# Shaping a nanobody against a VbhA antitoxin domain

An arginine on a helix of the target, an antitoxin VbhA domain-containing protein, offered this nanobody two kinds of contact: a charged tip for salt bridges and a long stem for packing.

Target sequence: MAYEPCRYAQRWPELFESLDDDQKQRVSDALANNRLEGWEPQRDDVADLADREAGRIDTAEYIRRTMSKVTGGDPV

Starting nanobody: EVQLVESGGGLVQAGGSLRLSCAASGSIAGANILGWYRQAPGKQRVVVASILSDGDAAYSNSVKGRFTISRDNAKNTVYLQMNSLKPEDTAVYYCWLLFFGGRQYWGQGTQVTVSS

Every structure and binding outcome here was predicted, and none was measured. Numbering runs sequentially along each chain, and all mutations are the binder's.

Initially, the binder's CDR2 loop held target Arg52 with Leu52, Asp54 and Asp56. CDR1 met target Tyr62, Ile63 and Thr66, while CDR3 reached target Trp39, Met67 and Val70.

## CDR2 and the target's arginine

With L52I, D56Y and L98I, the predicted hold on the target was about unchanged. Binder Ile52 kept leucine's partners, Tyr56 traded a salt bridge for packing against target Arg52, and Ile98 in CDR3 added target Thr66. The starting nanobody remained the working design.

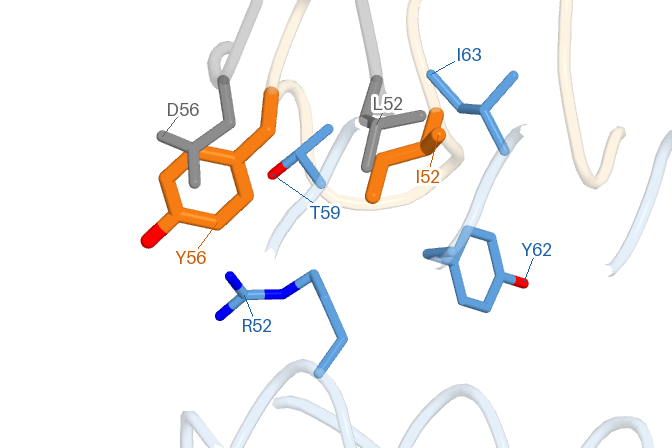
L52I and D56Y beside target Arg52, Thr59, Tyr62 and Ile63, with old side chains gray, new ones orange and target residues blue. Only one of the repeated predictions is pictured each time, with dashes for its possible hydrogen bonds; the text goes by what most predictions agree on, which may be fewer bonds.

The mutant D54L, D56S, G101N was predicted to be affinity-enhancing and became the working design. Both salt bridges disappeared, but so did the binder's negative charge near target Glu53. Binder Leu54 lay against target Arg26, Leu49, Arg52 and Glu53, Ser56 hydrogen-bonded to target Thr59, and Asn101 in CDR3 met target Leu36 and Trp39. Added packing and less repulsion plausibly outweighed the lost bridges.

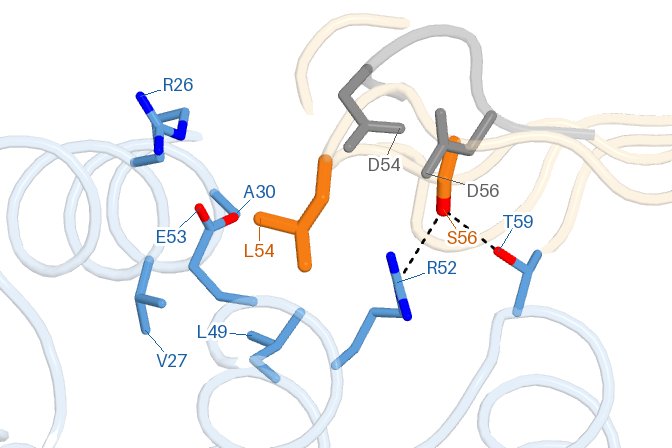
D54L and D56S near target Arg26, Leu49, Arg52, Glu53 and Thr59.

Next came N32S, L54D and A57T, giving a far looser predicted binder than the working design. Binder Asn32 had hydrogen-bonded to target Tyr62, Ala57 had grazed target Thr59, and Leu54 had supplied broad packing. The mutant could not be placed reliably, so its contacts were unknown.

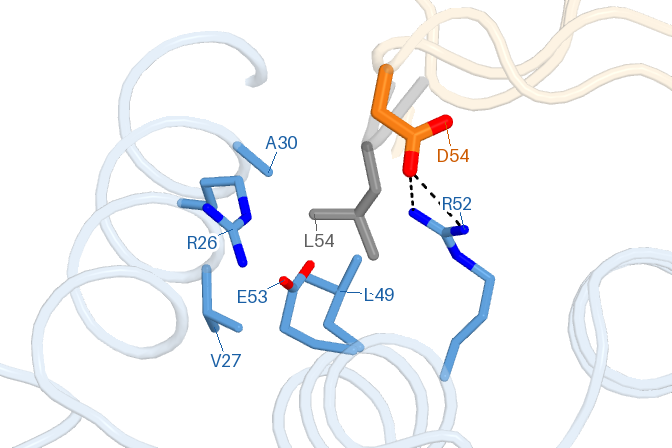
L54D with target Arg26, Leu49, Arg52 and Glu53.

Under I33G, L52K and L54N, modelled affinity fell sharply. No dependable pose emerged. All three mutations removed hydrophobic side chains from the interface, and the lysine may also have been repelled by target Arg52.

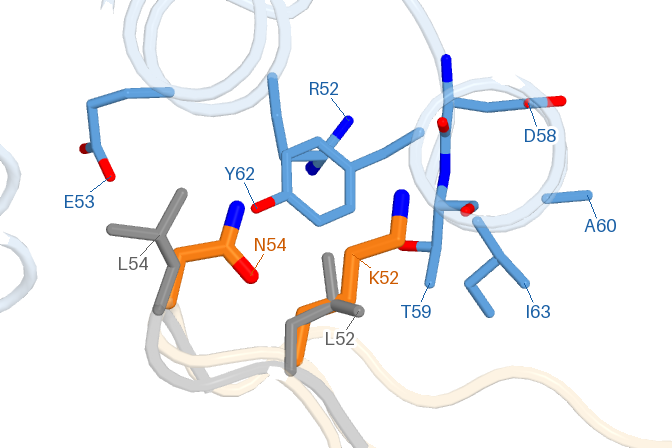
L52K and L54N laid onto the earlier design's pose, near target Arg52, Glu53, Thr59 and Tyr62.

The computed effect of L54D, S56E and N101G on binding was strongly unfavorable. The pose shifted, with binder Glu56 losing serine's hydrogen bond to target Thr59 and Gly101 only skimming target Trp39. New salt bridges, from binder Asp54 to target Arg52 and binder Arg103 to target Glu37, apparently could not repay the lost contacts.

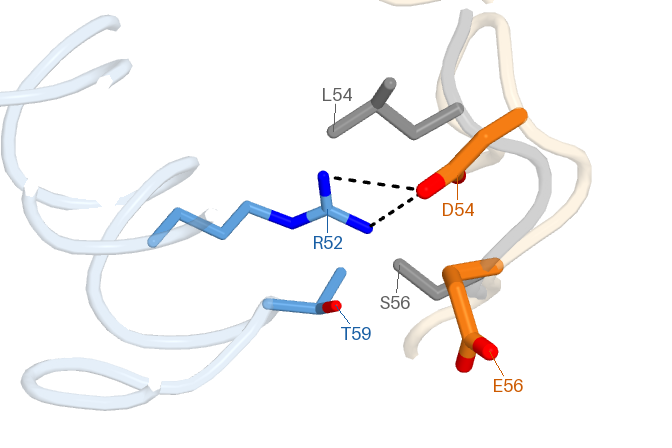
L54D and S56E beside target Arg52 and Thr59, with the old binder laid onto the new pose.

When S56Y was introduced into the working design, predicted binding improved, and the mutation was kept. Serine's hydrogen bond to target Thr59 gave way to a ring resting on target Arg52 and Thr59, plus a hydrogen bond to target Glu53. The first mutant's tyrosine had lacked that bond, which may partly explain the different outcomes.

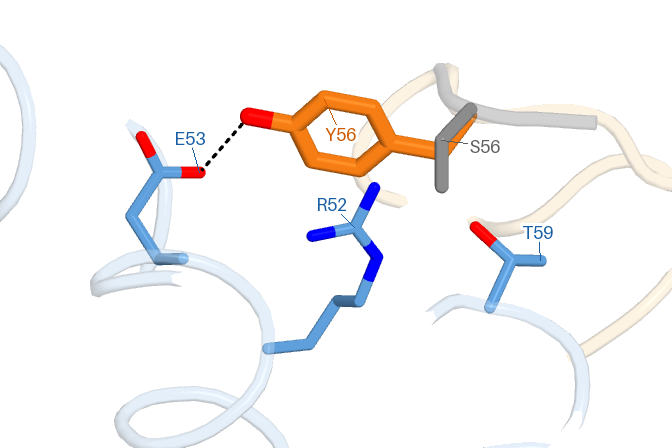
S56Y with target Arg52, Glu53 and Thr59.

## CDR1 and CDR3 alongside CDR2

With L54D, F99M and F100Y, the modelled grip loosened greatly. Binder Phe99 had covered target Leu36, and Phe100 had touched target Asn34, Trp39 and Leu49. The new arrangement was too uncertain to interpret, and the CDR3 changes could not be separated from the loss of binder Leu54.

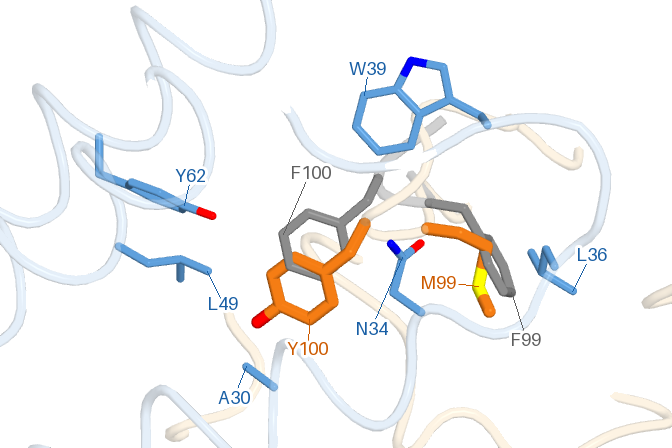
F99M and F100Y near target Asn34, Leu36, Trp39 and Leu49.

The combination N32S, Y56E, N101G was computed to be strongly affinity-lowering. Yet binder Ser32 still hydrogen-bonded to target Tyr62, Glu56 formed a salt bridge with target Arg52, and Gly101 gained a backbone hydrogen bond to target Asp45. Exchanging tyrosine's bond to target Glu53 for a nearby negative charge was one possible cost.

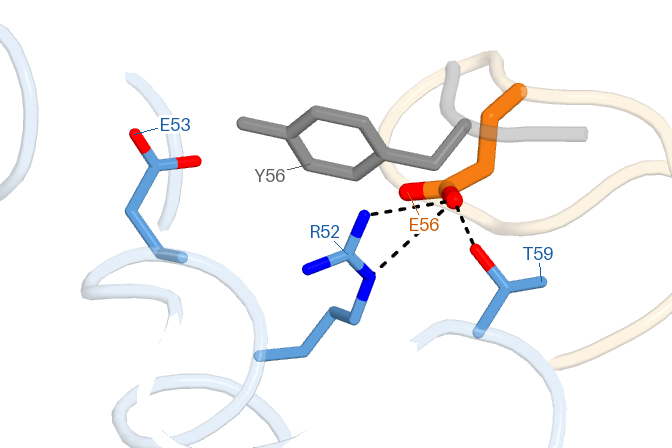
Y56E beside target Arg52, Glu53 and Thr59.

G30R, L52I and F99Y were evaluated together, yielding a tighter predicted binder that became the working design. In CDR1, Arg30 leaned on target Asn33, which glycine had scarcely reached. Binder Ile52 let go of target Arg52 but kept its other partners, and Tyr99 stayed on target Leu36. Some CDR1 packing was lost, so the contacts did not clearly explain the gain.

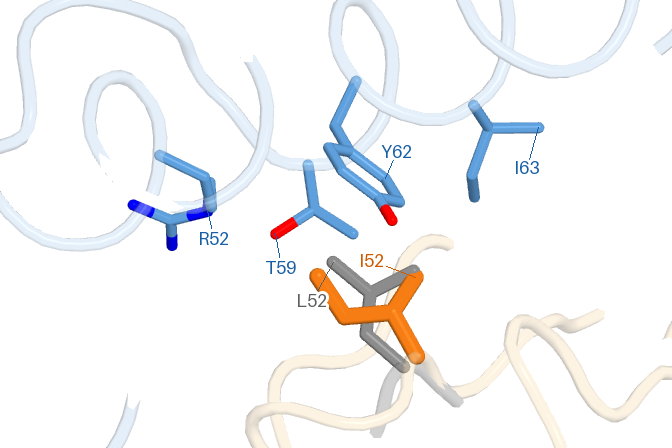
L52I among target Arg52, Thr59, Tyr62 and Ile63.

## The target helix from Thr59 to Val70

Under I52H, L54Y and Y56Q, expected affinity dropped steeply. Binder His52 hydrogen-bonded to target Arg52 but left target Thr59 and Ile63. Binder Tyr54 lost target Val27 and Arg52, and Gln56 made almost no contact. Packing on target Thr66, Met67 and Val70 also vanished, suggesting a disturbance along the helix.

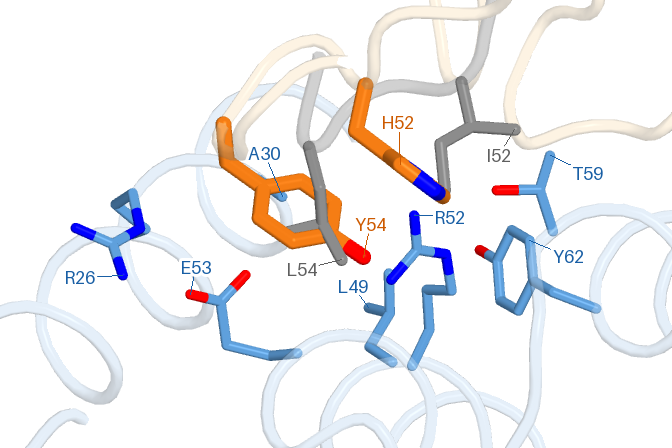
I52H and L54Y near target Arg26, Leu49, Arg52 and Tyr62.

For I52L, L98S and N101D, the predicted effect on binding was very unfavorable. Binder Leu52 regained target Arg52, but the small, polar Ser98 lost target Val70, and Asp101 set a charge against target Leu36 and Trp39. Either of the latter changes could have suited these nonpolar surfaces poorly.

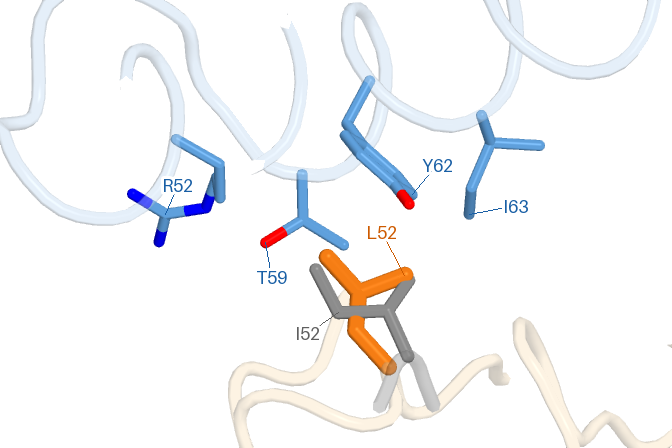
I52L with target Arg52, Thr59, Tyr62 and Ile63.

## CDR3 and the patch around target Trp39

When S50Y, L54A and F100Y entered the working design, computed binding weakened greatly. Binder Tyr50 gained packing on target Ile63, and Tyr100 added a hydrogen bond to target Asn34. However, Ala54 was too short to replace leucine's contacts, a plausible source of the loss.

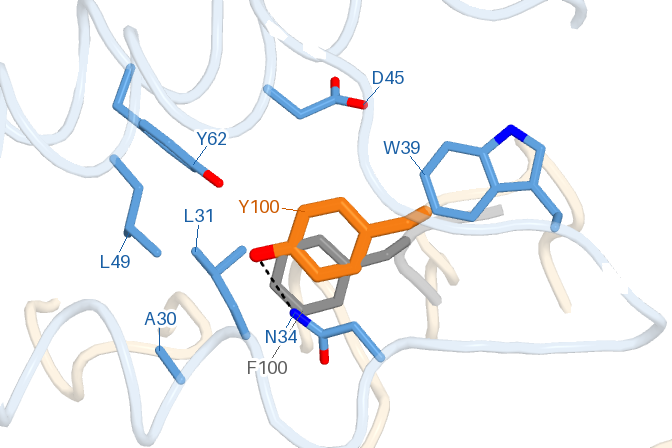
F100Y beside target Asn34, Trp39 and Asp45.

With N101G alone, the predicted hold stayed about the same, and the working design kept Asn101. Glycine surrendered the packing on target Leu36 and Trp39, so those contacts seemed to contribute little. This hinted that earlier mutants containing N101G had suffered mainly from their other mutations.

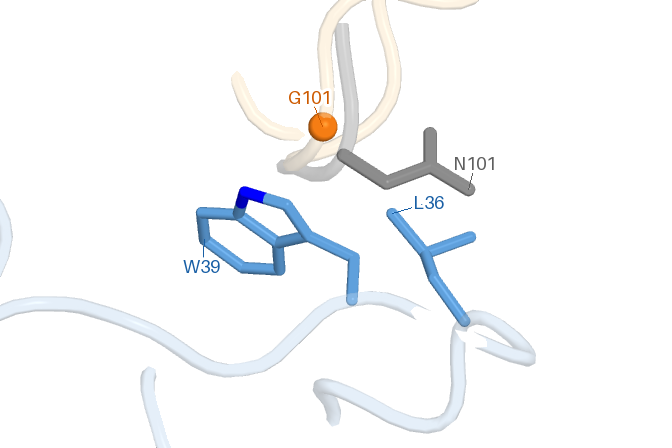
N101G next to target Leu36 and Trp39.

The mutant I52Y, F100Y, Q104F was predicted to be severely affinity-lowering. It had no trustworthy pose. Binder Gln104 had only brushed target Met67, Val70 and Gly73, whereas Ile52 and Phe100 had packed directly against the target. Crowding by larger side chains was possible but unconfirmed.

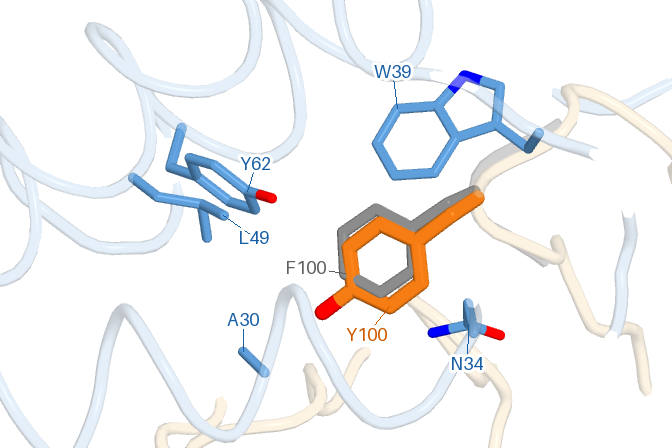
F100Y with target Asn34, Trp39 and Leu49.

## The CDR2 tip and its neighbours

The test of Y56E, A57L and N101S gave a looser modelled binder than the working design. Binder Leu57 stayed peripheral, and Ser101 retained target Trp39. Binder Glu56 again paired with target Arg52 while losing the bond to target Glu53, supporting the inference that tyrosine suited this position better.

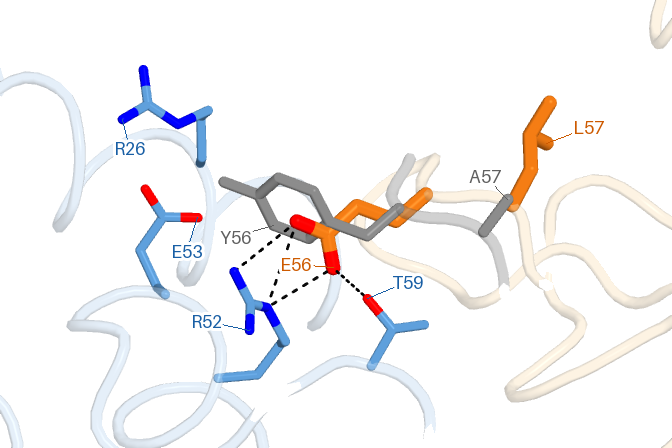
Y56E and A57L near target Arg52, Glu53 and Thr59.

Under L54F, Y56H and L98Y, predicted affinity moved far downward. Binder Phe54 added target Ala30, and Tyr98 added target Thr66 and Met67, but His56 lost target Thr59 and Glu53. That loss, or a poorer fit of the bulky rings, may have outweighed the broader contact.

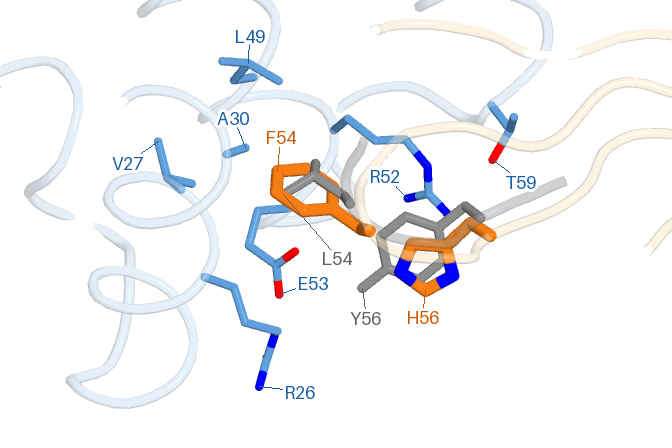
L54F and Y56H among target Ala30, Leu49, Arg52, Glu53 and Thr59.

The expected effect of L54H, A57D and A58S on binding was strongly unfavorable. Binder His54 hydrogen-bonded to the backbone of target Leu49 but lost target Arg26 and Val27. Binder positions 57 and 58 kept their contacts, pointing tentatively to the missing leucine, although the added charge could also have mattered.

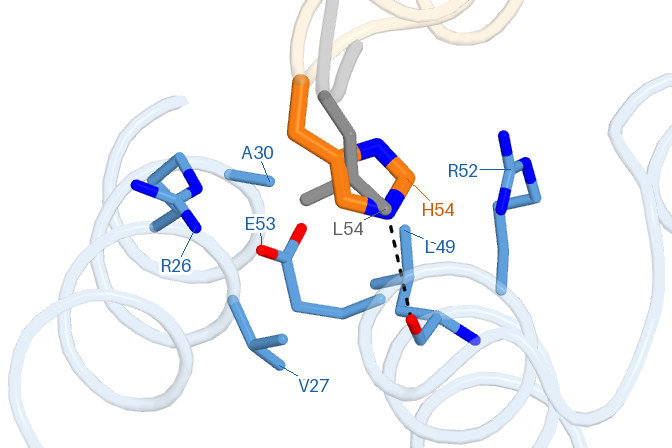
L54H beside target Arg26, Val27, Leu49, Arg52 and Glu53.

## The whole interface

The best design carried G30R, L52I, D54L, D56Y, F99Y and G101N, and was predicted to bind far better than the start, with a confidently modelled interface.

Final sequence: EVQLVESGGGLVQAGGSLRLSCAASGSIARANILGWYRQAPGKQRVVVASIISLGYAAYSNSVKGRFTISRDNAKNTVYLQMNSLKPEDTAVYYCWLLYFNGRQYWGQGTQVTVSS

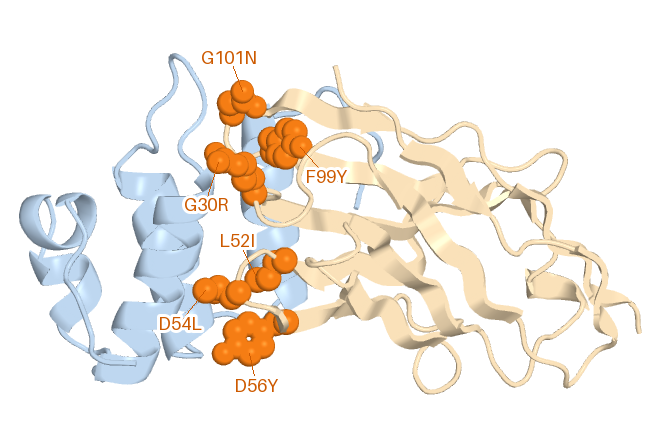
The final complex, with the target pale blue, the binder pale orange and side chains differing from the start as orange spheres.

The predictions favored surrounding target Arg52 with packing from uncharged side chains. At binder position 54 they preferred leucine: every mutant replacing it fared far worse, though each carried other mutations too. At position 56 they preferred a tyrosine that also hydrogen-bonded to target Glu53, the only gain isolated to one mutation.

The favored binder also laid hydrophobic Ile33, Ile52, Trp96 and Leu98 along the target's Thr59 to Val70 helix, with Asn32 bonding to target Tyr62 and Arg30 resting on target Asn33. Aromatic rings at binder positions 99 and 100 covered target Leu36 and Trp39, while position 101 tolerated glycine. The predictions disfavored combinations that put acids at 54 or 56, or replaced the aliphatic side chains at 52, 54 and 98 with polar or bulkier ones, even when new salt bridges or hydrogen bonds formed.